User: The target is a bacterial tautomerase cis-CaaD-like domain-containing protein.

Target sequence: MPLWNIYHPQDAFSDADKQAIAERITALYTDLPKFYVGLVFHPVPKSSFFIGGERADDFVRISVDHIARQIHEDETRRRFLGAVGRLLAPYVADRGLRWEIHIDETPFGLWTIQDMRPPVPGTPQSEQWRADNRPSTPA

Starting minibinder: MPDLSAMSAEELAAYLGELMRQFQRRVIFYYPGEEPLESPERRALFEAEAAEIARVIAYIRENPPEDLSGQVNTVEFVLDLFTAD

This is the structural model for those sequences.
């Protein structure tokens, strides 16, 4: 359901960094089954990363899609993004990396898992997927 | 406020997990078809639920079941992210 794409300088993050970042980001979504939270790291060569028309070798660009999730008010949006900033600081700001994040929101009706329509939140089927941590088949 | 001393370790773990889920669901994220809470009501809910999570964490730390330290540390980390300025 949340999908995080992290575009970064090729040597910015070790395997240990990536594991730690993935775990910390997943912890932001304790109301979801863990398998709903996807992260992909995209190491980018210096020749392929541009900001303002110039090469950037110190920039991390993060694109997030919240599928079937909405943050309605700007105050709540600021709190969530503040939490993201504090969560990521050891890996970006504290290392002198520039970074930018944006969040898209995708309608529930434009989403499938294993060619299945995921259950509506708050239903027994939704609770079964959470308990199994995978798409459930009818018993 | 439930009596935490009457809860087993399993009940405390489930309660703490549900508190964090409700905190995220009711304050941070809205599902399709949910009506957003008004800003003053949401702020009040934020403060009340954050305080209850903190109360449960403090109780568990004073009387720690061995199996809950990982969950407590994770929940506190997430709570601190959302409550820090």
């Amino acid at each position: 359901m949340p999908l995080w794409n992290i575009y970064h300088p090729q040597d910015a993050f070790s395997d240990a960094d990536k594991q730690a970042i993935a775990e910390r980001i997943t912890a932001l979504y304790t109301d979801l089954p863990k398998f709903y939270v996807g992260l992909v790291f995209h190491p980018v060569p210096k020749s392929s990363f541009f900001i303002g028309g110039e090469r950037a070798d110190d920039f991390v660009r993060i694109s997030v899609d919240h599928i079937a999730r909405q943050i309605h008010e700007d105050e709540t949006r600021r709190r969530f993004l503040g939490a993201v900033g504090r969560l990521l600081a050891p890996y970006v700001a504290d290392r002198g990396l520039r970074w930018e994040i944006h969040i898209d929101e995708t309608p529930f009706g434009l989403w499938t898992i294993q060619d299945m329509r995921p259950p509506v939140p708050g239903t027994p089927q939704s609770e079964q997927w959470r308990a199994d941590n995978r798409p459930s088949t009818p018993a | 406020m439930p009596d935490l001393s009457a809860m087993s370790a399993e009940e405390l773990a489930a309660y703490l997990g549900e508190l964090m889920r409700q905190f995220q669901r009711r304050v941070i994220f809205y599902y399709p078809g949910e009506e957003p809470l008004e800003s003053p009501e949401r702020r009040a809910l934020f403060e009340a639920e954050a305080a209850e999570i903190a109360r449960v964490i403090a109780y568990i730390r004073e009387n720690p079941p061995e199996d809950l330290s990982g969950q407590v540390n994770t929940v506190e980390f997430v709570l601190d992210l959302f409550t820090a300025d």

All structures and shifts in binding here come from computation, not measurement.

If E to Q at position 38 were the only difference from the starting binder, would binding remain the same?

Model: No, it is predicted to increase. The starting design cannot be placed reliably on the target, whereas this variant docks with loop residue Q38 hydrogen-bonded to target H72. Removing a negative charge near target E73 may help. This becomes the current lead.

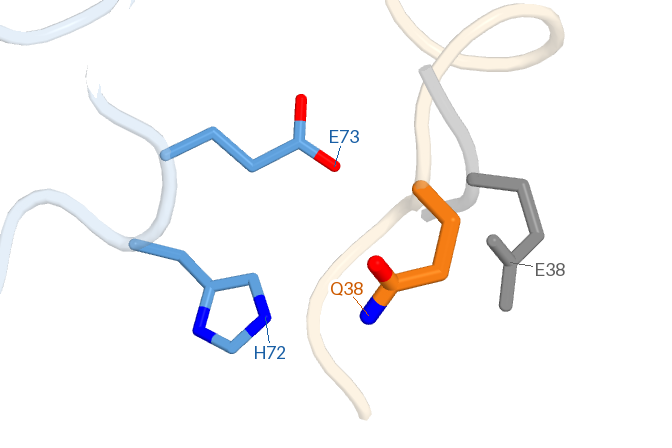
E to Q at position 38 near target H72 and E73, with the old side chain gray, the new one orange and target residues blue. The close-ups each come from a single predicted structure, whose polar contacts are dashed; a bond that most other predictions lack is treated as absent in the text.

User: Indicate whether R to Q at position 42 raises, lowers or preserves binding.

Model: It lowers predicted binding. R42, in helix 2, forms a salt bridge with target E73 and a hydrogen bond to target T76. Glutamine leaves the docking uncertain, probably because it is shorter and uncharged. R42 stays.

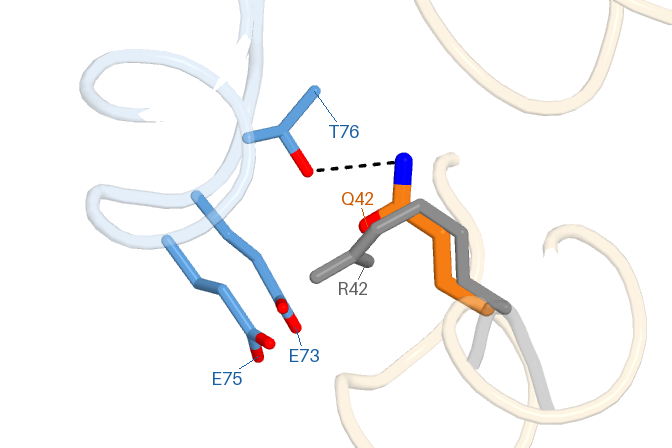
R to Q at position 42, with target E73, E75 and T76.

User: Is binding impaired by Q to N at position 24?

Model: Not at all; predicted binding is greatly enhanced. Q24, in helix 1, hydrogen-bonds to the target backbone at A27, L28, T30 and D31. N24 keeps the L28 bond and still rests against target Y29, T30 and D31. The shorter amide may let its surroundings settle better: binder M20 and Y30 gain hydrogen bonds to target T30 and Q70 respectively, although binder Y31 loses others. This is now the current lead.

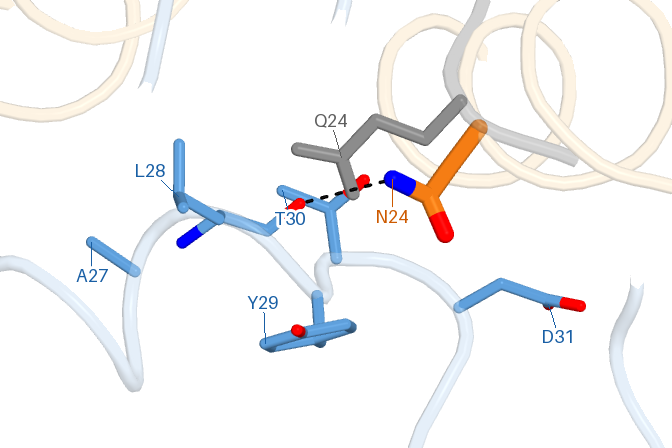
Q to N at position 24, with target A27 through D31.

User: Does F to Y at position 82 weaken or strengthen binding?

Model: It weakens it greatly in the prediction. F82, in helix 3, nestles against target L28, F80 and A83, and its backbone hydrogen-bonds to target R79. Tyrosine loses that bond and the L28 contact, suggesting its hydroxyl fits poorly in this hydrophobic patch. F82 stays.

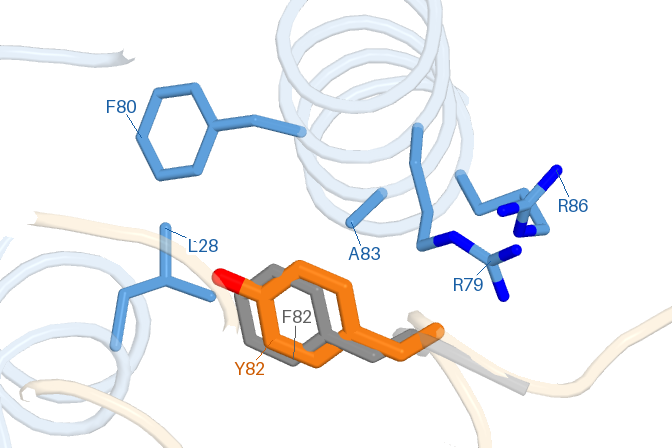
F to Y at position 82, with target L28, R79, F80, A83 and R86.

User: What happens to binding when the binder carries F to K at position 29?

Model: It probably deteriorates sharply. Loop residue F29 lies among target Y29, H66, R69, I71 and F80. With lysine, no dependable complex emerges, plausibly because a flexible, charged chain cannot replace a ring in these largely nonpolar surroundings. The change is dropped.

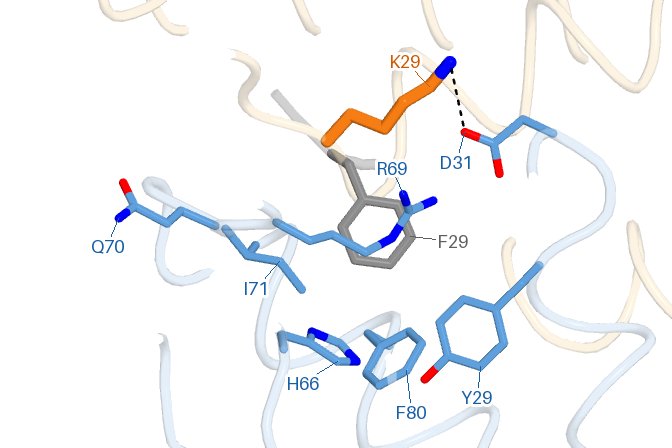
F to K at position 29, with target residues including Y29, H66, R69, I71 and F80.

User: If N to D at position 24 were the only difference from the current lead, would binding remain the same?

Model: No, it is predicted to decrease. Aspartate gains a salt bridge to target R69, but sits near the like-charged target D31 and trades the backbone hydrogen bond at target L28 for one at T30. A neutral amide, which can donate hydrogen bonds, seems better suited, and N24 stays.

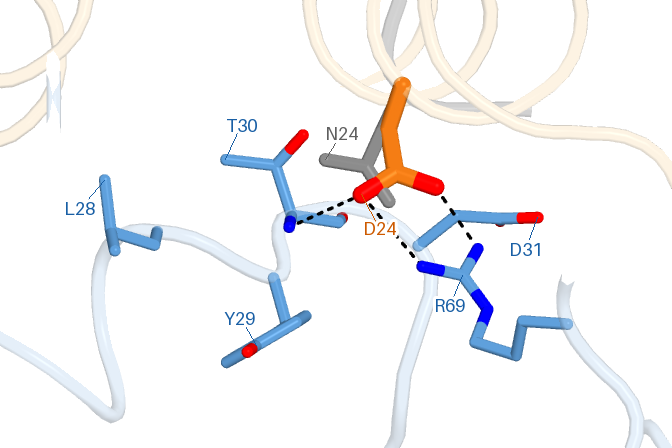
N to D at position 24, with target L28 through D31 and R69.

User: Indicate whether Y to T at position 30 raises, lowers or preserves binding.

Model: It raises predicted binding. The loop tyrosine touches target Q70, I71 and H72, while threonine keeps only the backbone-to-backbone hydrogen bond with Q70. Binder N24 and Y31 gain hydrogen bonds to target T30 and D31 respectively. Perhaps a small, branched residue helps the loop settle, though the contacts alone do not explain the gain. This becomes the current lead.

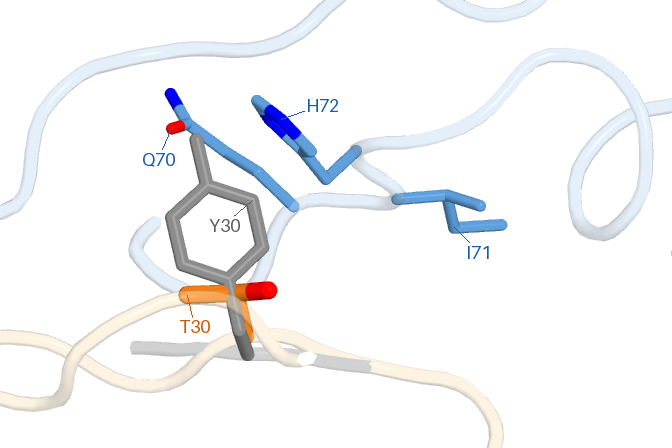
Y to T at position 30, with target Q70, I71 and H72.

User: Is binding impaired by F to W at position 46?

Model: Yes, severely, according to the prediction. Both rings lean on target R79 from helix 2, so that contact does not explain it. The extra bulk may shift the binder, since its R21 loses a salt bridge to target D31. F46 stays.

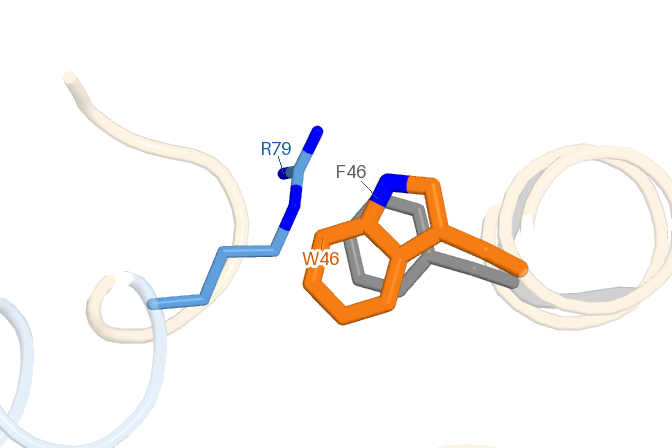
F to W at position 46, with target R79.

User: Does D to Q at position 67 weaken or strengthen binding?

Model: Neither; predicted binding is about steady. Neither side chain at this helix 3 position makes lasting contact with the target, so the charge probably matters little. The current lead is unchanged.

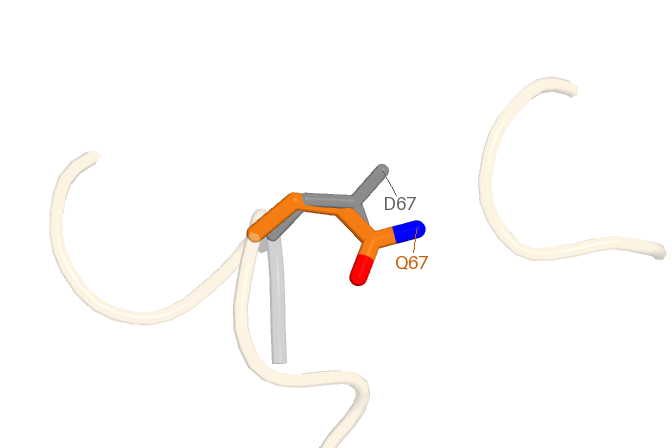
D to Q at position 67, with no target residue close enough to show.

User: What happens to binding with Y to D at position 31?

Model: It probably deteriorates a great deal. Binder Y31, in the loop, hydrogen-bonds to target D31 and lies against target R69 and P121. Aspartate holds none of these contacts, likely because it lacks the ring's reach and is repelled by the target's own aspartate. Y31 stays.

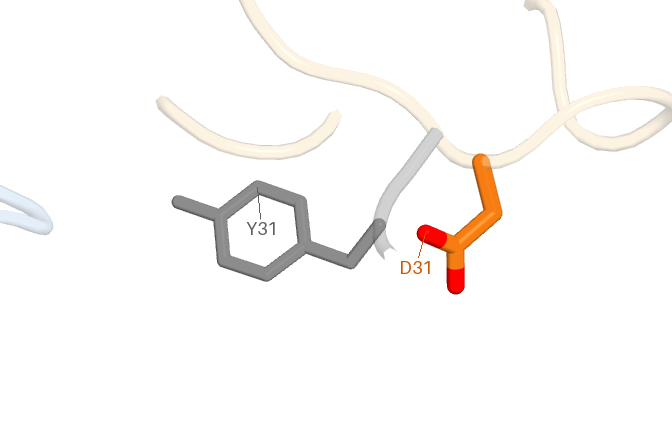
Y to D at position 31, with the old binder laid onto the new pose and no target residue close enough to show.

User: If S to V at position 69 were the only difference from the current lead, would binding remain the same?

Model: Yes, roughly the same in the prediction. Neither serine nor valine engages the target from this spot in helix 3, so the added hydrophobic surface apparently has nothing to meet. The change is not kept.

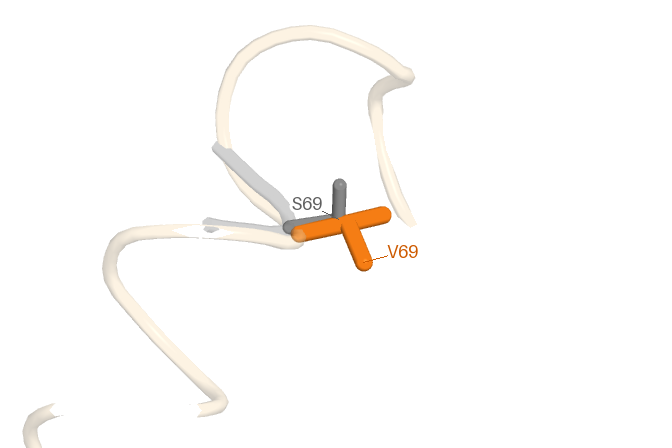
S to V at position 69, with no target residue close enough to show.

User: Now that the binder has T30, indicate whether F to Y at position 82 raises, lowers or preserves binding.

Model: It lowers predicted binding, though less steeply than before. Tyrosine again gives up the contact with target L28 and the backbone hydrogen bond to target R79. Seeing this in both backgrounds supports the inference that the patch disfavors the hydroxyl. F82 stays.

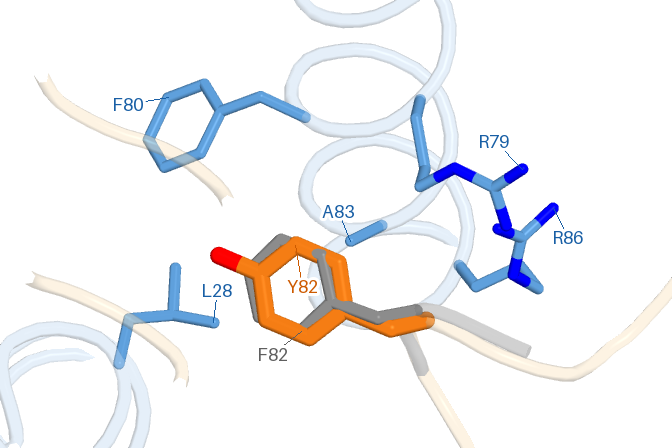
F to Y at position 82 in the T30 binder, with target L28, R79, F80, A83 and R86.

User: Is binding impaired by F to L at position 29?

Model: Yes, predicted binding is heavily impaired. Leucine still touches target R69 and I71 but no longer reaches Y29, H66 or F80. Together with the lysine variant, this suggests the site needs the ring's size and shape, beyond hydrophobicity alone. F29 stays.

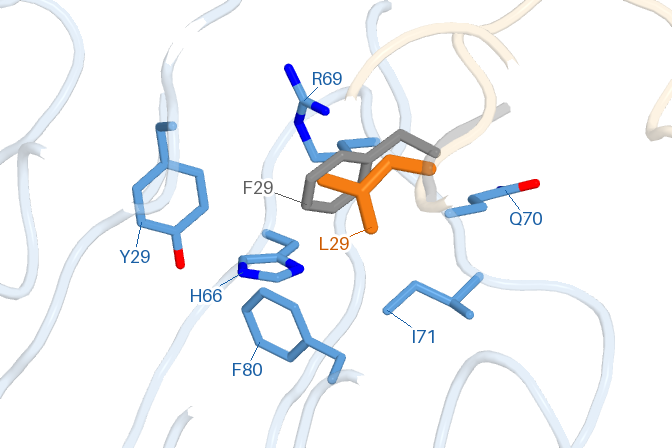
F to L at position 29, with target Y29, H66, R69, Q70, I71 and F80.

User: Does R to E at position 25 weaken or strengthen binding?

Model: It is predicted to weaken it greatly. Either residue touches target D31 from helix 1, but glutamate brings a negative charge to that acid. Repulsion is a plausible cause, and binder R21 also loses its salt bridge to the same aspartate. R25 stays.

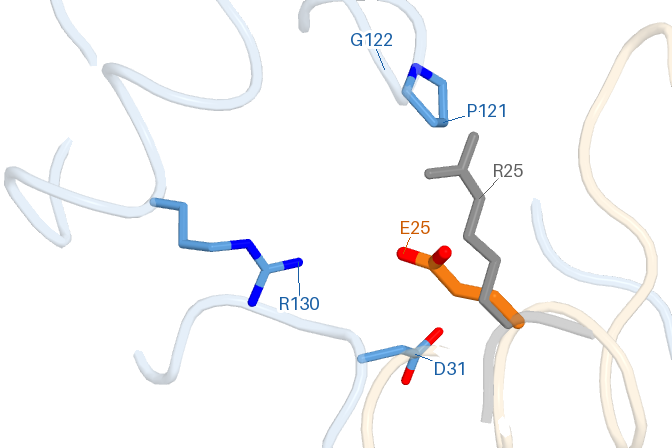
R to E at position 25, with target D31, P121, G122 and R130.

User: What happens to binding with F to G at position 46?

Model: It probably falls steeply. Glycine has no side chain to lay against target R79, so that contact disappears, and it may also loosen helix 2. The change is dropped.

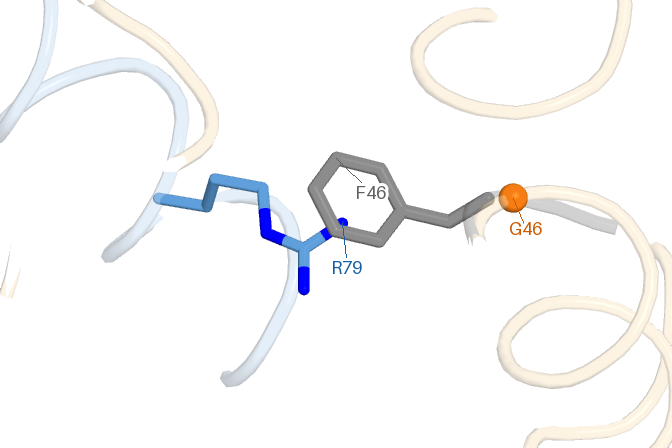
F to G at position 46, with target R79.

User: If F to I at position 46 were the only difference from the current lead, would binding remain the same?

Model: No, it is expected to decrease sharply. The phenyl ring rests on target R79, while the isoleucine variant has no trustworthy placement. With tryptophan and glycine also faring poorly, the position seems to need a flat ring of about phenylalanine's size. F46 stays.

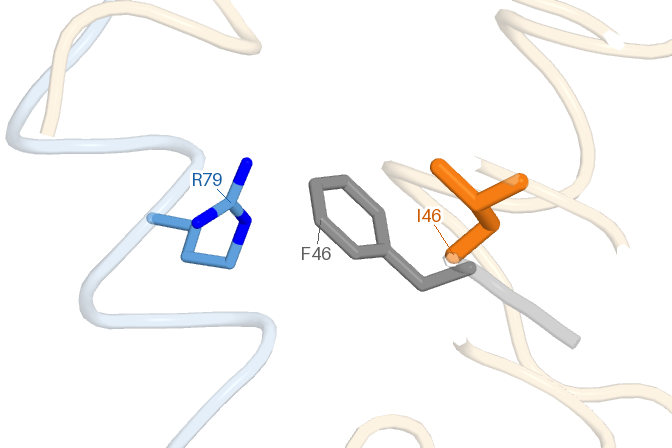
F to I at position 46, with target R79.

User: Indicate whether Q to N at position 38 raises, lowers or preserves binding.

Model: It lowers predicted binding greatly. In the current lead Q38 only grazes target E73, as does asparagine, so direct contacts do not explain this. The shorter residue may reshape the loop: binder L37 gains a backbone hydrogen bond to target E73, while binder R21, I28 and Y31 lose contacts. Q38 stays.

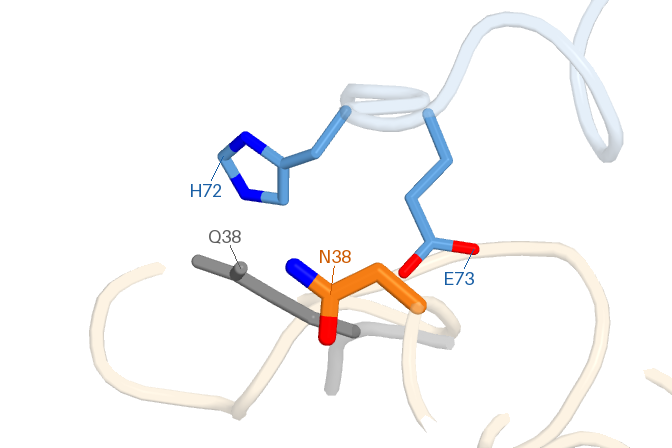
Q to N at position 38, with target H72 and E73.

User: Which design is best overall, and what does this target want from a binder?

Model: The best carries E to Q at position 38, Q to N at position 24 and Y to T at position 30. It is predicted to bind far better than the start, with a confidently modelled interface.

Final sequence: MPDLSAMSAEELAAYLGELMRQFNRRVIFTYPGEEPLQSPERRALFEAEAAEIARVIAYIRENPPEDLSGQVNTVEFVLDLFTAD

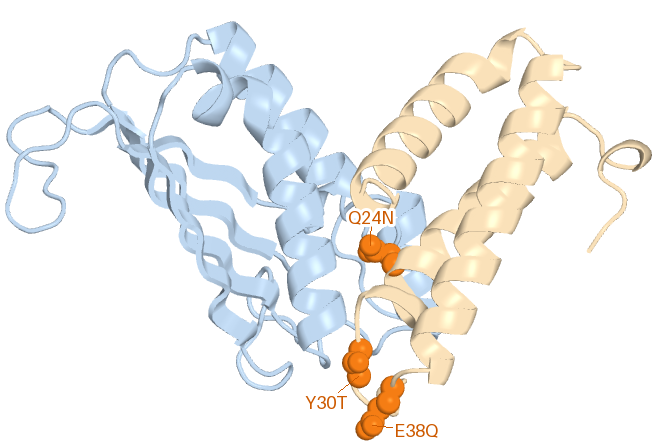
The whole final complex, with the target pale blue, the binder pale orange and side chains that differ from the start as orange spheres.

The predictions favor phenylalanine at binder positions 29, 46 and 82: F29 among target Y29, H66, I71 and F80, F46 against target R79, and F82 beside target L28, F80 and A83. Binder Y31 adds a ring that also hydrogen-bonds to target D31.

They favor positive charge facing the target's acids, with binder R21 and R25 near D31, and binder R42 and R43 at the E73 and E75 patch, though R21 and R43 are never varied. Neutral polar residues suit the remaining key sites: asparagine at 24 to bond with the target backbone, threonine at 30, where the backbone pairs with target Q70, and glutamine at 38. Positions 67 and 69 appear tolerant.

The predictions argue against acids at binder positions 24, 25, 31 and 38, losing the charge at 42, shortening the amide at 38, adding a hydroxyl at 82, and replacing the phenyl rings at 29 and 46, even with the other hydrophobic residues tried.